# Side-chain changes in a minibinder for a Bacillus DUF3168 protein

The starting design was a helical minibinder of 83 residues, set against a DUF3168 domain-containing protein from Bacillus.

Target sequence, possibly a single domain of the protein: MKYMAYVEKIDELIEEAVTININGVVFTGFSTICPYKIEEGKSYPVILDITVFDDIEINEGIDGVKNLKKMDNSFKYRISGILNRWFIDAGIIIIDEDEIFLEHSEYFNKYVEIEVDRINIEFVKES

Starting binder: HNISFYEILMRFSGLGVEFQAEVRKTNPTPEEYEELMDEFMEKAQDLFEEYKDQMTEKQKERYFRQMRRVRKKQETALEVLKQ

In silico complex, binder last:
């Protein structure tokens, strides 16, 4: 799923840390390898995925609210949404490139909360 | 020296940050970019060799998947650079 992301801020010290806005959903993600120069105040096509360095923690949620919550002073996020094999729908689609969700089929099509070490922002080639 | 797999992946992630910092610093030609890609892969392989005895087969598979994902992104950036 490709989104147009408005770049709100590129961190002055850690250029990989980018705060983007997608349809009013604002979060800070991590972009290591970007094929072109990005600028604050401009919009670019992106794909979102996750990094989990350890085993993923998944908990069934209660309130049904889809959101992204930044955890402390880190890149870690709590993502709340509907999980399936390929992605989590947290109001925006965040995909699973590492097949992490595959072994957790008991949570498919359920509202869950997951903790990720990073939300990755892949800036895709402009057309 | 034993470290967690979490720390191994954090060090791998650090190699990607170092790679991108060198790209920004040197503003490479496509050929120079390929050299930086090769250097990254050598460092990532060295990191793997240093700690492979602490890894399960699943962890090894996960490590190589991360290497392939970075390689794919580097190849995409290289194609943009050639334009």
């Amino acid at each position: 799923m490709k989104y147009m992301a408005y770049v709100e801020k590129i961190d002055e010290l850690i250029e990989e840390a980018v705060t983007i806005n997608i349809n009013g959903v604002v979060f800070t993600g991590f972009s290591t390898i970007c094929p072109y120069k990005i600028e604050e105040g401009k919009s670019y096509p992106v794909i979102l995925d996750i990094t989990v360095f350890d085993d993923i923690e998944i908990n069934e949620g209660i309130d049904g609210v889809k959101n992204l919550k930044k955890m402390d002073n880190s890149f870690k996020y709590r993502i709340s949404g509907i999980l399936n094999r390929w992605f989590i729908d947290a109001g925006i689609i965040i995909i699973d490139e590492d097949e992490i969700f595959l072994e957790h089929s008991e949570y498919f099509n359920k509202y869950v909360e997951i903790e990720v070490d990073r939300i990755n922002i892949e800036f895709v080639k402009e057309s | 020296h034993n470290i967690s797999f979490y720390e191994i992946l954090m060090r791998f992630s650090g190699l990607g940050v170092e790679f991108q910092a060198e790209v920004r610093k040197t503003n490479p030609t496509p050929e120079e970019y390929e050299e930086l890609m090769d250097e990254f892969m050598e460092k990532a392989q060295d990191l793997f060799e240093e700690y492979k005895d602490q890894m399960t087969e699943k962890q090894k598979e996960r490590y190589f998947r991360q290497m392939r994902r970075v390689r794919k992104k580097q190849e995409t950036a290289l194609e943009v650079l050639k334009q």

All structures and binding effects described here were computed, and none were measured.

The binder faced a largely acidic surface of loops and strands. On helix 1, Tyr6, Leu9 and Met10 gathered around target Phe53, Ser13 hydrogen-bonded to target Arg118, and Val17 and Arg24 met target Glu16. Helix 3 offered basic side chains to target Asp49, Asp98 and Glu103, then ran past target Ile33 and Pro35. Each round altered the incumbent, the best design so far, and ranked the variant against it.

## Round 1: Arg69→Glu

Arg69, on binder helix 3, formed salt bridges with target Asp49 and Asp98. Arg69→Glu was evaluated for its effect on binding, and the prediction was strongly unfavorable. The variant could not be placed reliably on the target, probably because a carboxylate here would be repelled by both aspartates. The starting design stayed.

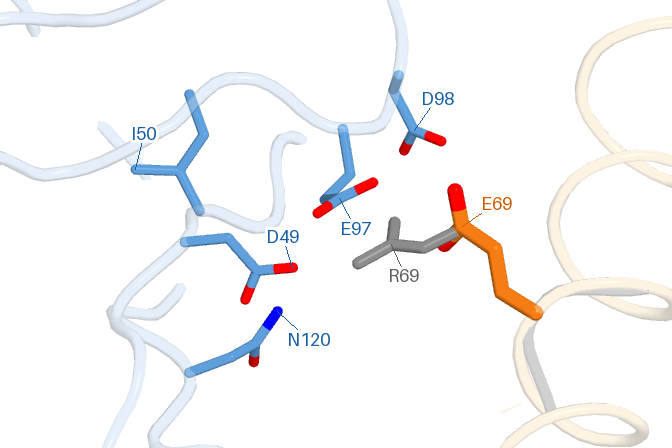
Arg69→Glu overlaid on the earlier pose near target Asp49 and Asp98, with the old side chain gray, the new one orange and target residues blue. Throughout, dashed lines are the polar contacts of just the one model drawn; some don't hold up in repeat predictions, and the text doesn't count them.

## Round 2: Val17→Lys/Arg62→Phe

Binder Val17 rested on target Glu16, while Arg62, on helix 3, hydrogen-bonded to the backbone of target Val52 and Phe53. The predicted consequence of Val17→Lys/Arg62→Phe for complex formation was a loss, and neither change was kept. No dependable pose emerged. A phenyl ring cannot donate arginine's hydrogen bonds, but either change could have been responsible.

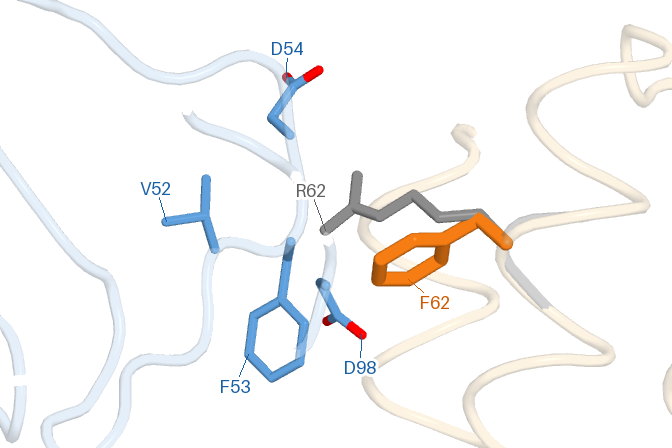
Arg62→Phe overlaid on the earlier pose, with target Val52, Phe53, Asp54 and Asp98.

## Round 3: Arg24→Ser

Arg24, on binder helix 1, paired with target Glu15 and Glu16. Compared with the incumbent, Arg24→Ser produced looser predicted binding and was dropped. Its placement was uncertain, but a short, neutral serine presumably could not replace those salt bridges.

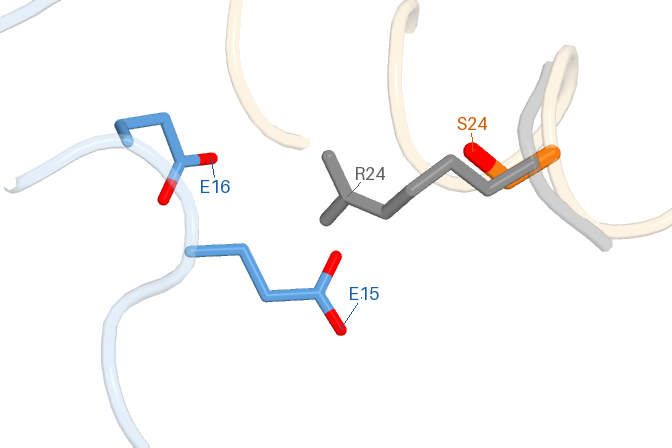
Arg24→Ser beside target Glu15 and Glu16.

## Round 4: Thr76→Arg

Thr76, on binder helix 3, had no consistent contact with the target. Carrying Thr76→Arg, the binder was predicted to bind far better, and it became the incumbent.

The arginine formed salt bridges with target Glu97 and Glu122, suggesting that its length and charge engaged acids beyond threonine's reach. Contacts also shifted elsewhere: binder Gln20 picked up target Thr32 and the Cys34 backbone, while binder Arg65 and Gln66 let go of target Asp98.

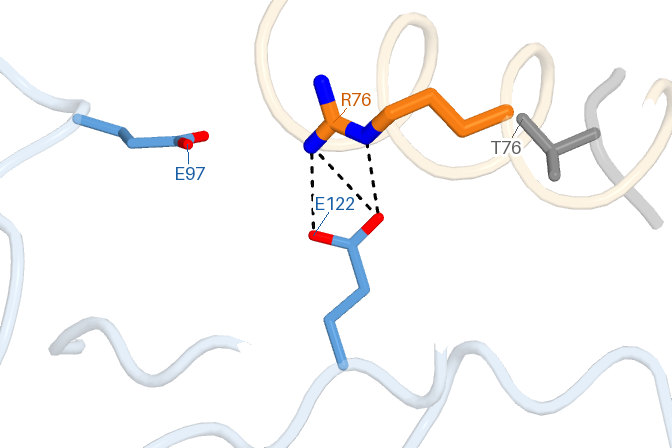
Thr76→Arg with target Glu97 and Glu122.

## Round 5: Tyr6→Leu

Tyr6, early in binder helix 1, lay against target Phe53. With Tyr6→Leu, predicted affinity fell sharply, so tyrosine stayed. Leucine still touched Phe53, and binder Gln66 and Arg69 even gained hydrogen bonds. A shorter, branched side chain may have covered the ring less well, though the contacts did not explain so large a loss.

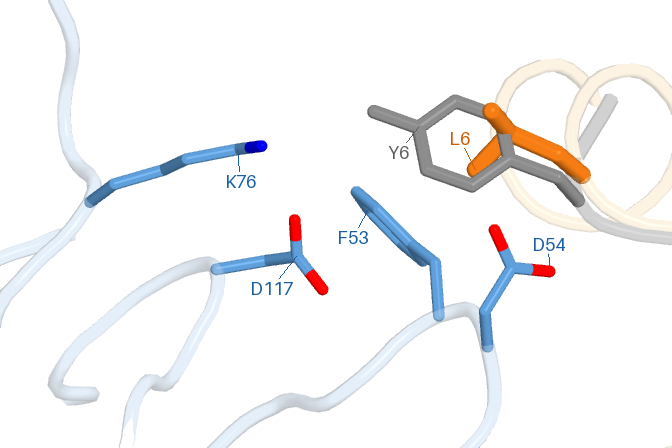
Tyr6→Leu among target Phe53, Asp54, Lys76 and Asp117.

## Round 6: Lys73→His

Consider Lys73→His, on binder helix 3, where lysine touched target Ile33 and Glu122 and formed a salt bridge with Asp49. The change hurt predicted binding and was set aside. Histidine still met Ile33 and Glu122 and hydrogen-bonded to target Glu97, but the Asp49 bridge disappeared, as did the one from binder Arg76 to Glu97. A mostly neutral ring was probably a poor substitute for a full charge among these acids.

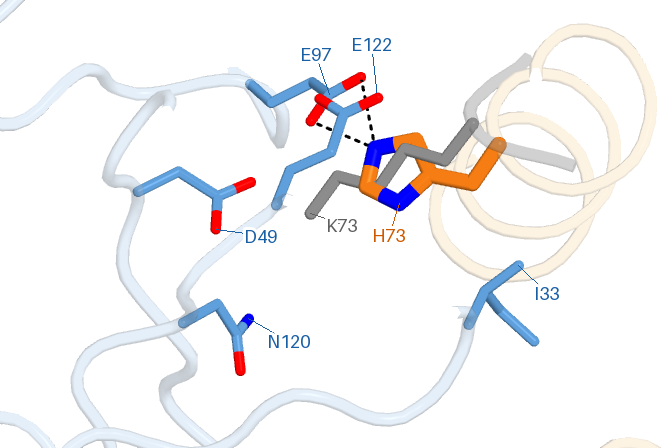
Lys73→His with target Ile33, Asp49, Glu97 and Glu122.

## Round 7: Val17→Arg

In the incumbent, Val17 of helix 1 sat against target Glu16 and Phe30. Val17→Arg was assessed, and the computed verdict was unfavorable, so valine remained. Arginine made a salt bridge with Glu16 but no longer touched Phe30. The new ion pair apparently did not repay the loss of compact nonpolar packing.

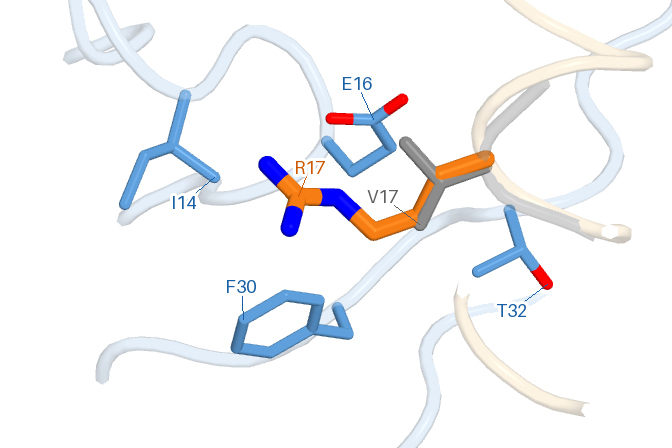
Val17→Arg near target Glu16, Phe30 and Thr32.

## Round 8: Ser13→Met

Ser13, on binder helix 1, touched target Phe53 and hydrogen-bonded to Arg118. Ser13→Met meant a predicted loss for complex formation and was not retained. Methionine preserved the Phe53 contact without the hydrogen bond, and binder Arg24, Lys73 and Leu81 lost some packing. The missing hydroxyl likely mattered, and the added bulk may have nudged the helices.

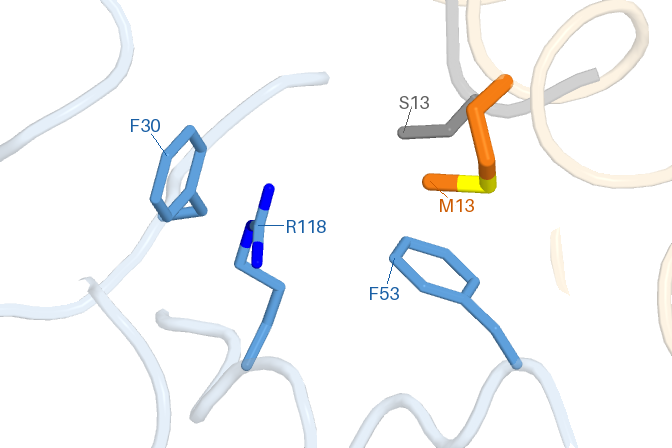
Ser13→Met with target Phe30, Phe53 and Arg118.

## Round 9: Tyr6→Lys

Binder Tyr6 still leaned on target Phe53. Set against the incumbent, Tyr6→Lys produced tighter predicted binding and was carried forward alongside Arg76.

Lysine maintained the Phe53 contact, although it came close to a like charge, the target's Lys76. Its methylene chain may have covered the ring while its amine suited the generally acidic surroundings, a combination leucine could not offer.

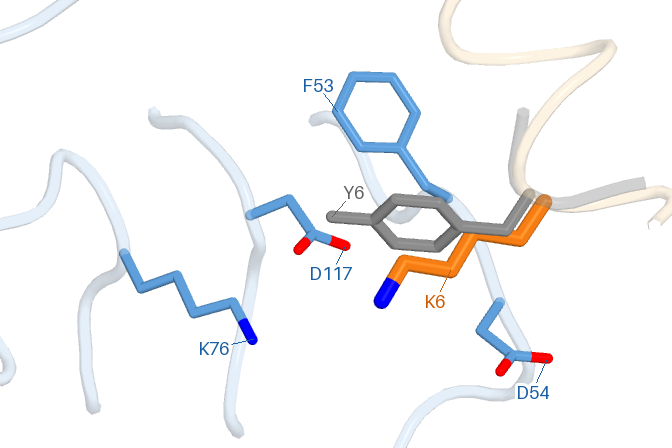
Tyr6→Lys among target Phe53, Asp54, Lys76 and Asp117.

## Round 10: Gln20→Glu

Gln20, on binder helix 1, nestled against target Thr32 and Cys34 and hydrogen-bonded to the Cys34 backbone. Carrying Gln20→Glu, the binder was expected to bind worse than the incumbent, which stayed. Glutamate exchanged those contacts for packing and a backbone hydrogen bond at target Ile33. Glutamine's amide can donate a hydrogen bond and a carboxylate cannot, which plausibly forced a less favorable arrangement.

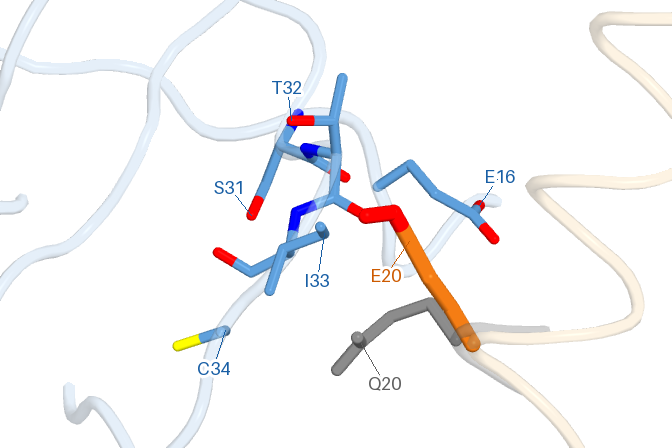
Gln20→Glu beside target Thr32, Ile33 and Cys34.

## Round 11: Met10→Arg/Arg71→Glu

Met10, on binder helix 1, contacted target Phe53, whereas Arg71, on helix 3, had no regular partner on the target. Modelled affinity went down with Met10→Arg/Arg71→Glu, and the pair was discarded. Arg10 still met Phe53, and Glu71 made no lasting target contact, so the contacts left the result unexplained. Poorer hydrophobic cover and a less positive binder were both possible causes.

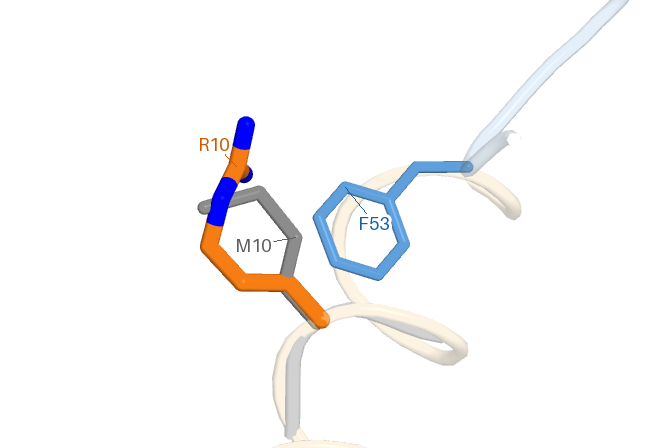
Met10→Arg next to target Phe53.

## Round 12: Val17→Asn

Take Val17→Asn, at the helix 1 position that rested on target Glu16 in this incumbent. It hurt predicted binding badly and was rejected. Asparagine touched target Phe30 instead, and binder Gln20 lost its packing against target Cys34. Together with the arginine and lysine variants, this suggested that the site preferred a nonpolar side chain, and that merely reaching Phe30 was not enough.

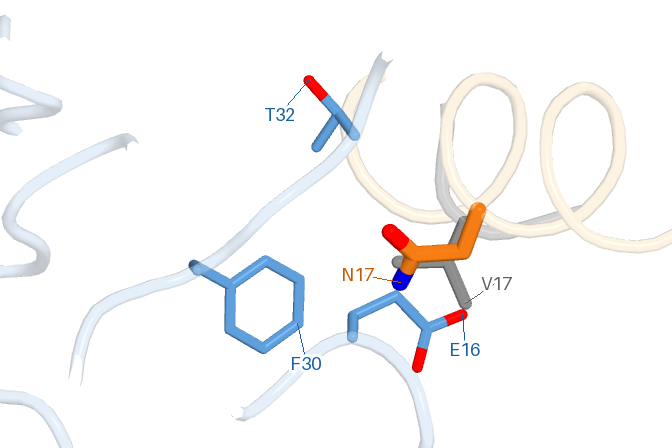
Val17→Asn with target Glu16, Phe30 and Thr32.

## Round 13: Ala77→Glu

Ala77, on binder helix 3, sat against target Pro35. When Ala77→Glu was evaluated, the prediction was strongly unfavorable, and alanine stayed. Glutamate still touched Pro35, but binder Gln20 shifted its packing from target Thr32 and Cys34 to Ile33, and binder Ser13 left target Phe53. A large charged group in a space suited to a methyl probably disturbed how the binder was seated.

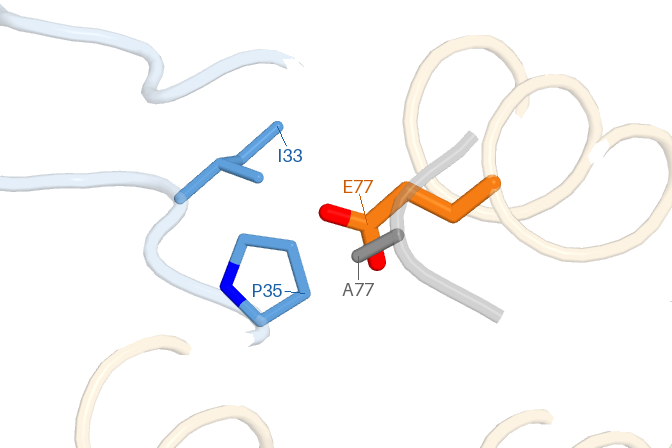
Ala77→Glu near target Ile33 and Pro35.

## Round 14: Arg65→Asn

Arg65, on binder helix 3, hydrogen-bonded to the backbone of target Asp98 and lay along Glu99. Arg65→Asn made essentially no difference to predicted complex formation, and the incumbent was retained. Asparagine kept the backbone bond and settled against Asp98, so arginine's charge and length seemed dispensable in this setting.

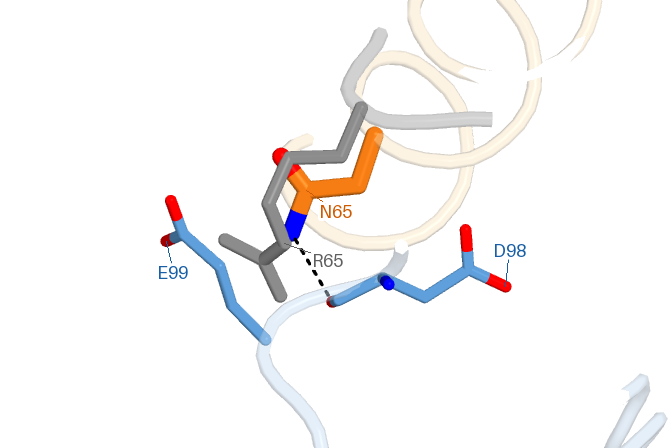
Arg65→Asn beside target Asp98 and Glu99.

## Round 15: Leu9→Tyr

Leu9 belonged to the helix 1 cluster around target Phe53. Relative to the incumbent, Leu9→Tyr gave looser computed binding and was not adopted. Tyrosine reached target Thr51 as well as Phe53, but binder Ser13 lost touch with Phe53. The larger side chain may have crowded the cluster.

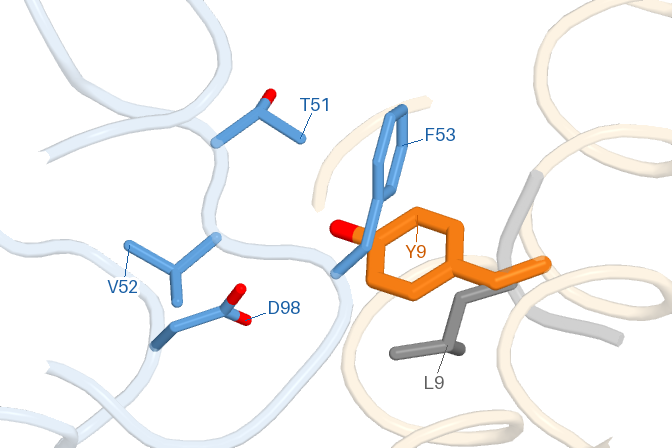
Leu9→Tyr with target Thr51, Val52 and Phe53.

## Round 16: Arg62→Lys/Arg69→Ile

On binder helix 3, Arg62 hydrogen-bonded to the backbone of target Val52 and Asp54, while Arg69 bridged to target Asp49 and Asp98 and touched Glu97. Carrying Arg62→Lys/Arg69→Ile, the binder was predicted to bind better, and both changes entered the incumbent.

Ile69 lay against Glu97 and Asp98. Lys62 kept the Val52 bond and formed a salt bridge with Asp98, which binder Arg65 now paired with too. Neighbors thus appeared to take over part of the charge pairing while isoleucine supplied packing. Neither change was tried alone, so the credit belonged to the pair.

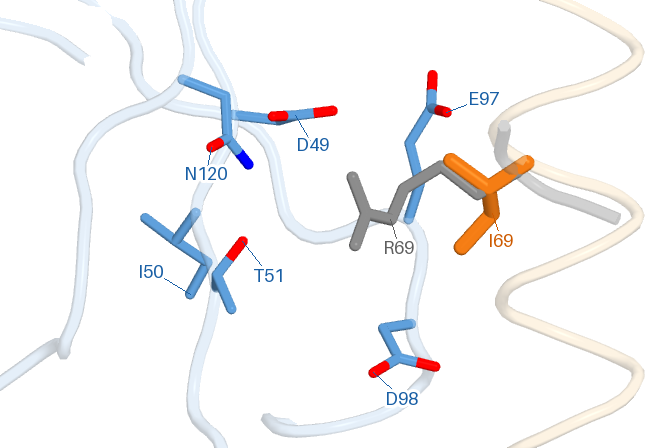
Arg69→Ile among target Asp49, Glu97 and Asp98.

## Round 17: Ile69→His/Val80→Glu

Binder Ile69 contacted target Glu97 and Asp98, and Val80, late in helix 3, contacted target Pro35, Tyr36 and Lys125. Predicted affinity dropped steeply with Ile69→His/Val80→Glu, and the incumbent stood.

His69 hydrogen-bonded to target Asp49, Glu97 and Asp98, but binder Lys62 and Arg65 lost their bridges to Asp98. Glu80 left Pro35 and Tyr36, lying against target Val124 and Lys125. Either the lost ion pairs or the lost nonpolar packing could have outweighed the new hydrogen bonds.

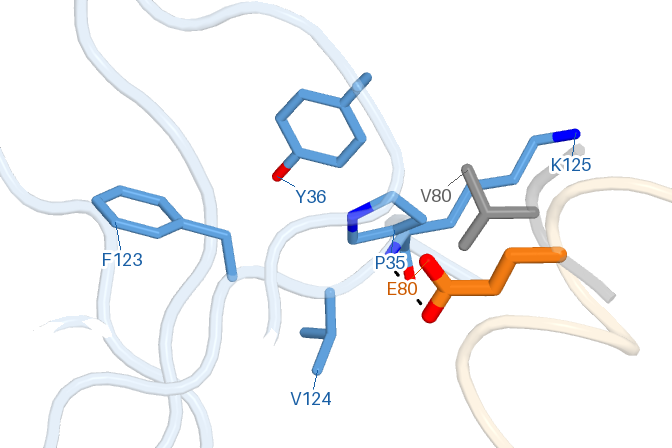
Val80→Glu with target Pro35, Tyr36, Val124 and Lys125.

## Round 18: Arg65→Ile/Arg76→Lys

Consider Arg65→Ile/Arg76→Lys on binder helix 3, where Arg65 paired with target Asp98 and Glu99, and Arg76 with target Glu122. The combination greatly hurt predicted binding and was not kept.

Ile65 touched Asp98 without any salt bridge, while binder Lys76 still paired with Glu122. Binder Val17, Gln20 and Val80 each lost some packing. Arg65 may have mattered more once Arg69 was gone, or lysine may have anchored position 76 less well, but the two effects could not be separated.

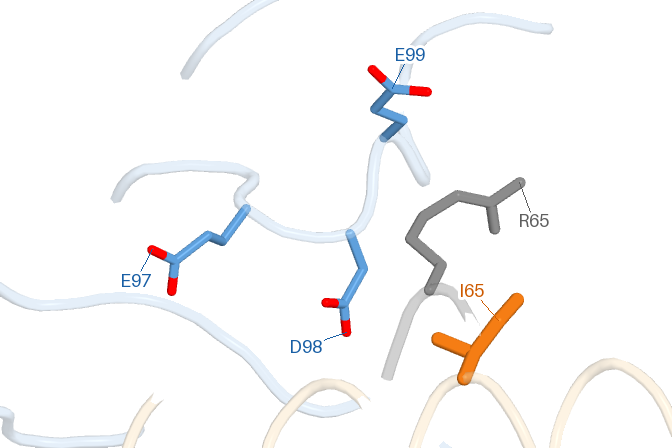
Arg65→Ile near target Glu97, Asp98 and Glu99.

## The best-ranked design

The best design of the series carried Tyr6→Lys/Arg62→Lys/Arg69→Ile/Thr76→Arg and was predicted to bind far better than the start. Its interface was modelled with confidence and included a salt bridge from binder Lys6 to target Asp54.

Final binder: HNISFKEILMRFSGLGVEFQAEVRKTNPTPEEYEELMDEFMEKAQDLFEEYKDQMTEKQKEKYFRQMRIVRKKQERALEVLKQ

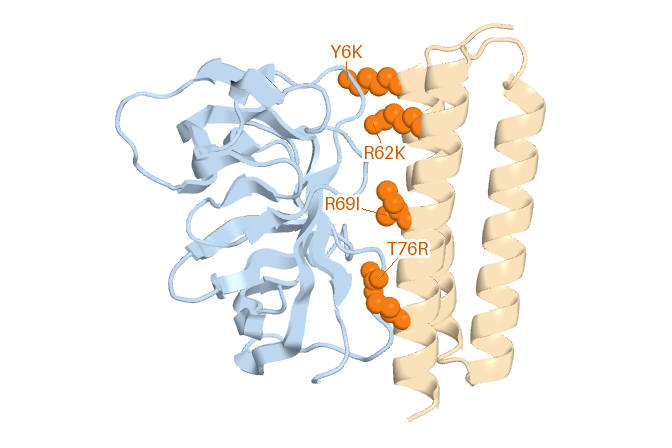
The whole final complex, with the target pale blue, the binder pale orange and the side chains that differ from the start as orange spheres.

## What this target wants from a binder

On binder helix 1, the predictions favored Lys6, Leu9 and Met10 around target Phe53, a small hydroxyl at position 13 for target Arg118, and a compact nonpolar residue at 17. Farther along, they favored an amide at 20 for the target's Cys34 backbone and a long cation at 24 for target Glu15.

On helix 3, they favored positive charges that reached particular acids: Lys73 for target Asp49 and, notably, Arg76 for target Glu122. Isoleucine suited position 69 when Lys62 and Arg65 paired with target Asp98. Small nonpolar residues at 77 and 80 suited target Pro35, though position 80 was never changed alone.

The predictions argued against acids at binder positions 20, 69 and 77, polar or charged residues at 17, extra bulk at 9 and 13, and leucine at 6. Even on this acidic surface, a new salt bridge or hydrogen bond was often a poor trade for existing nonpolar packing.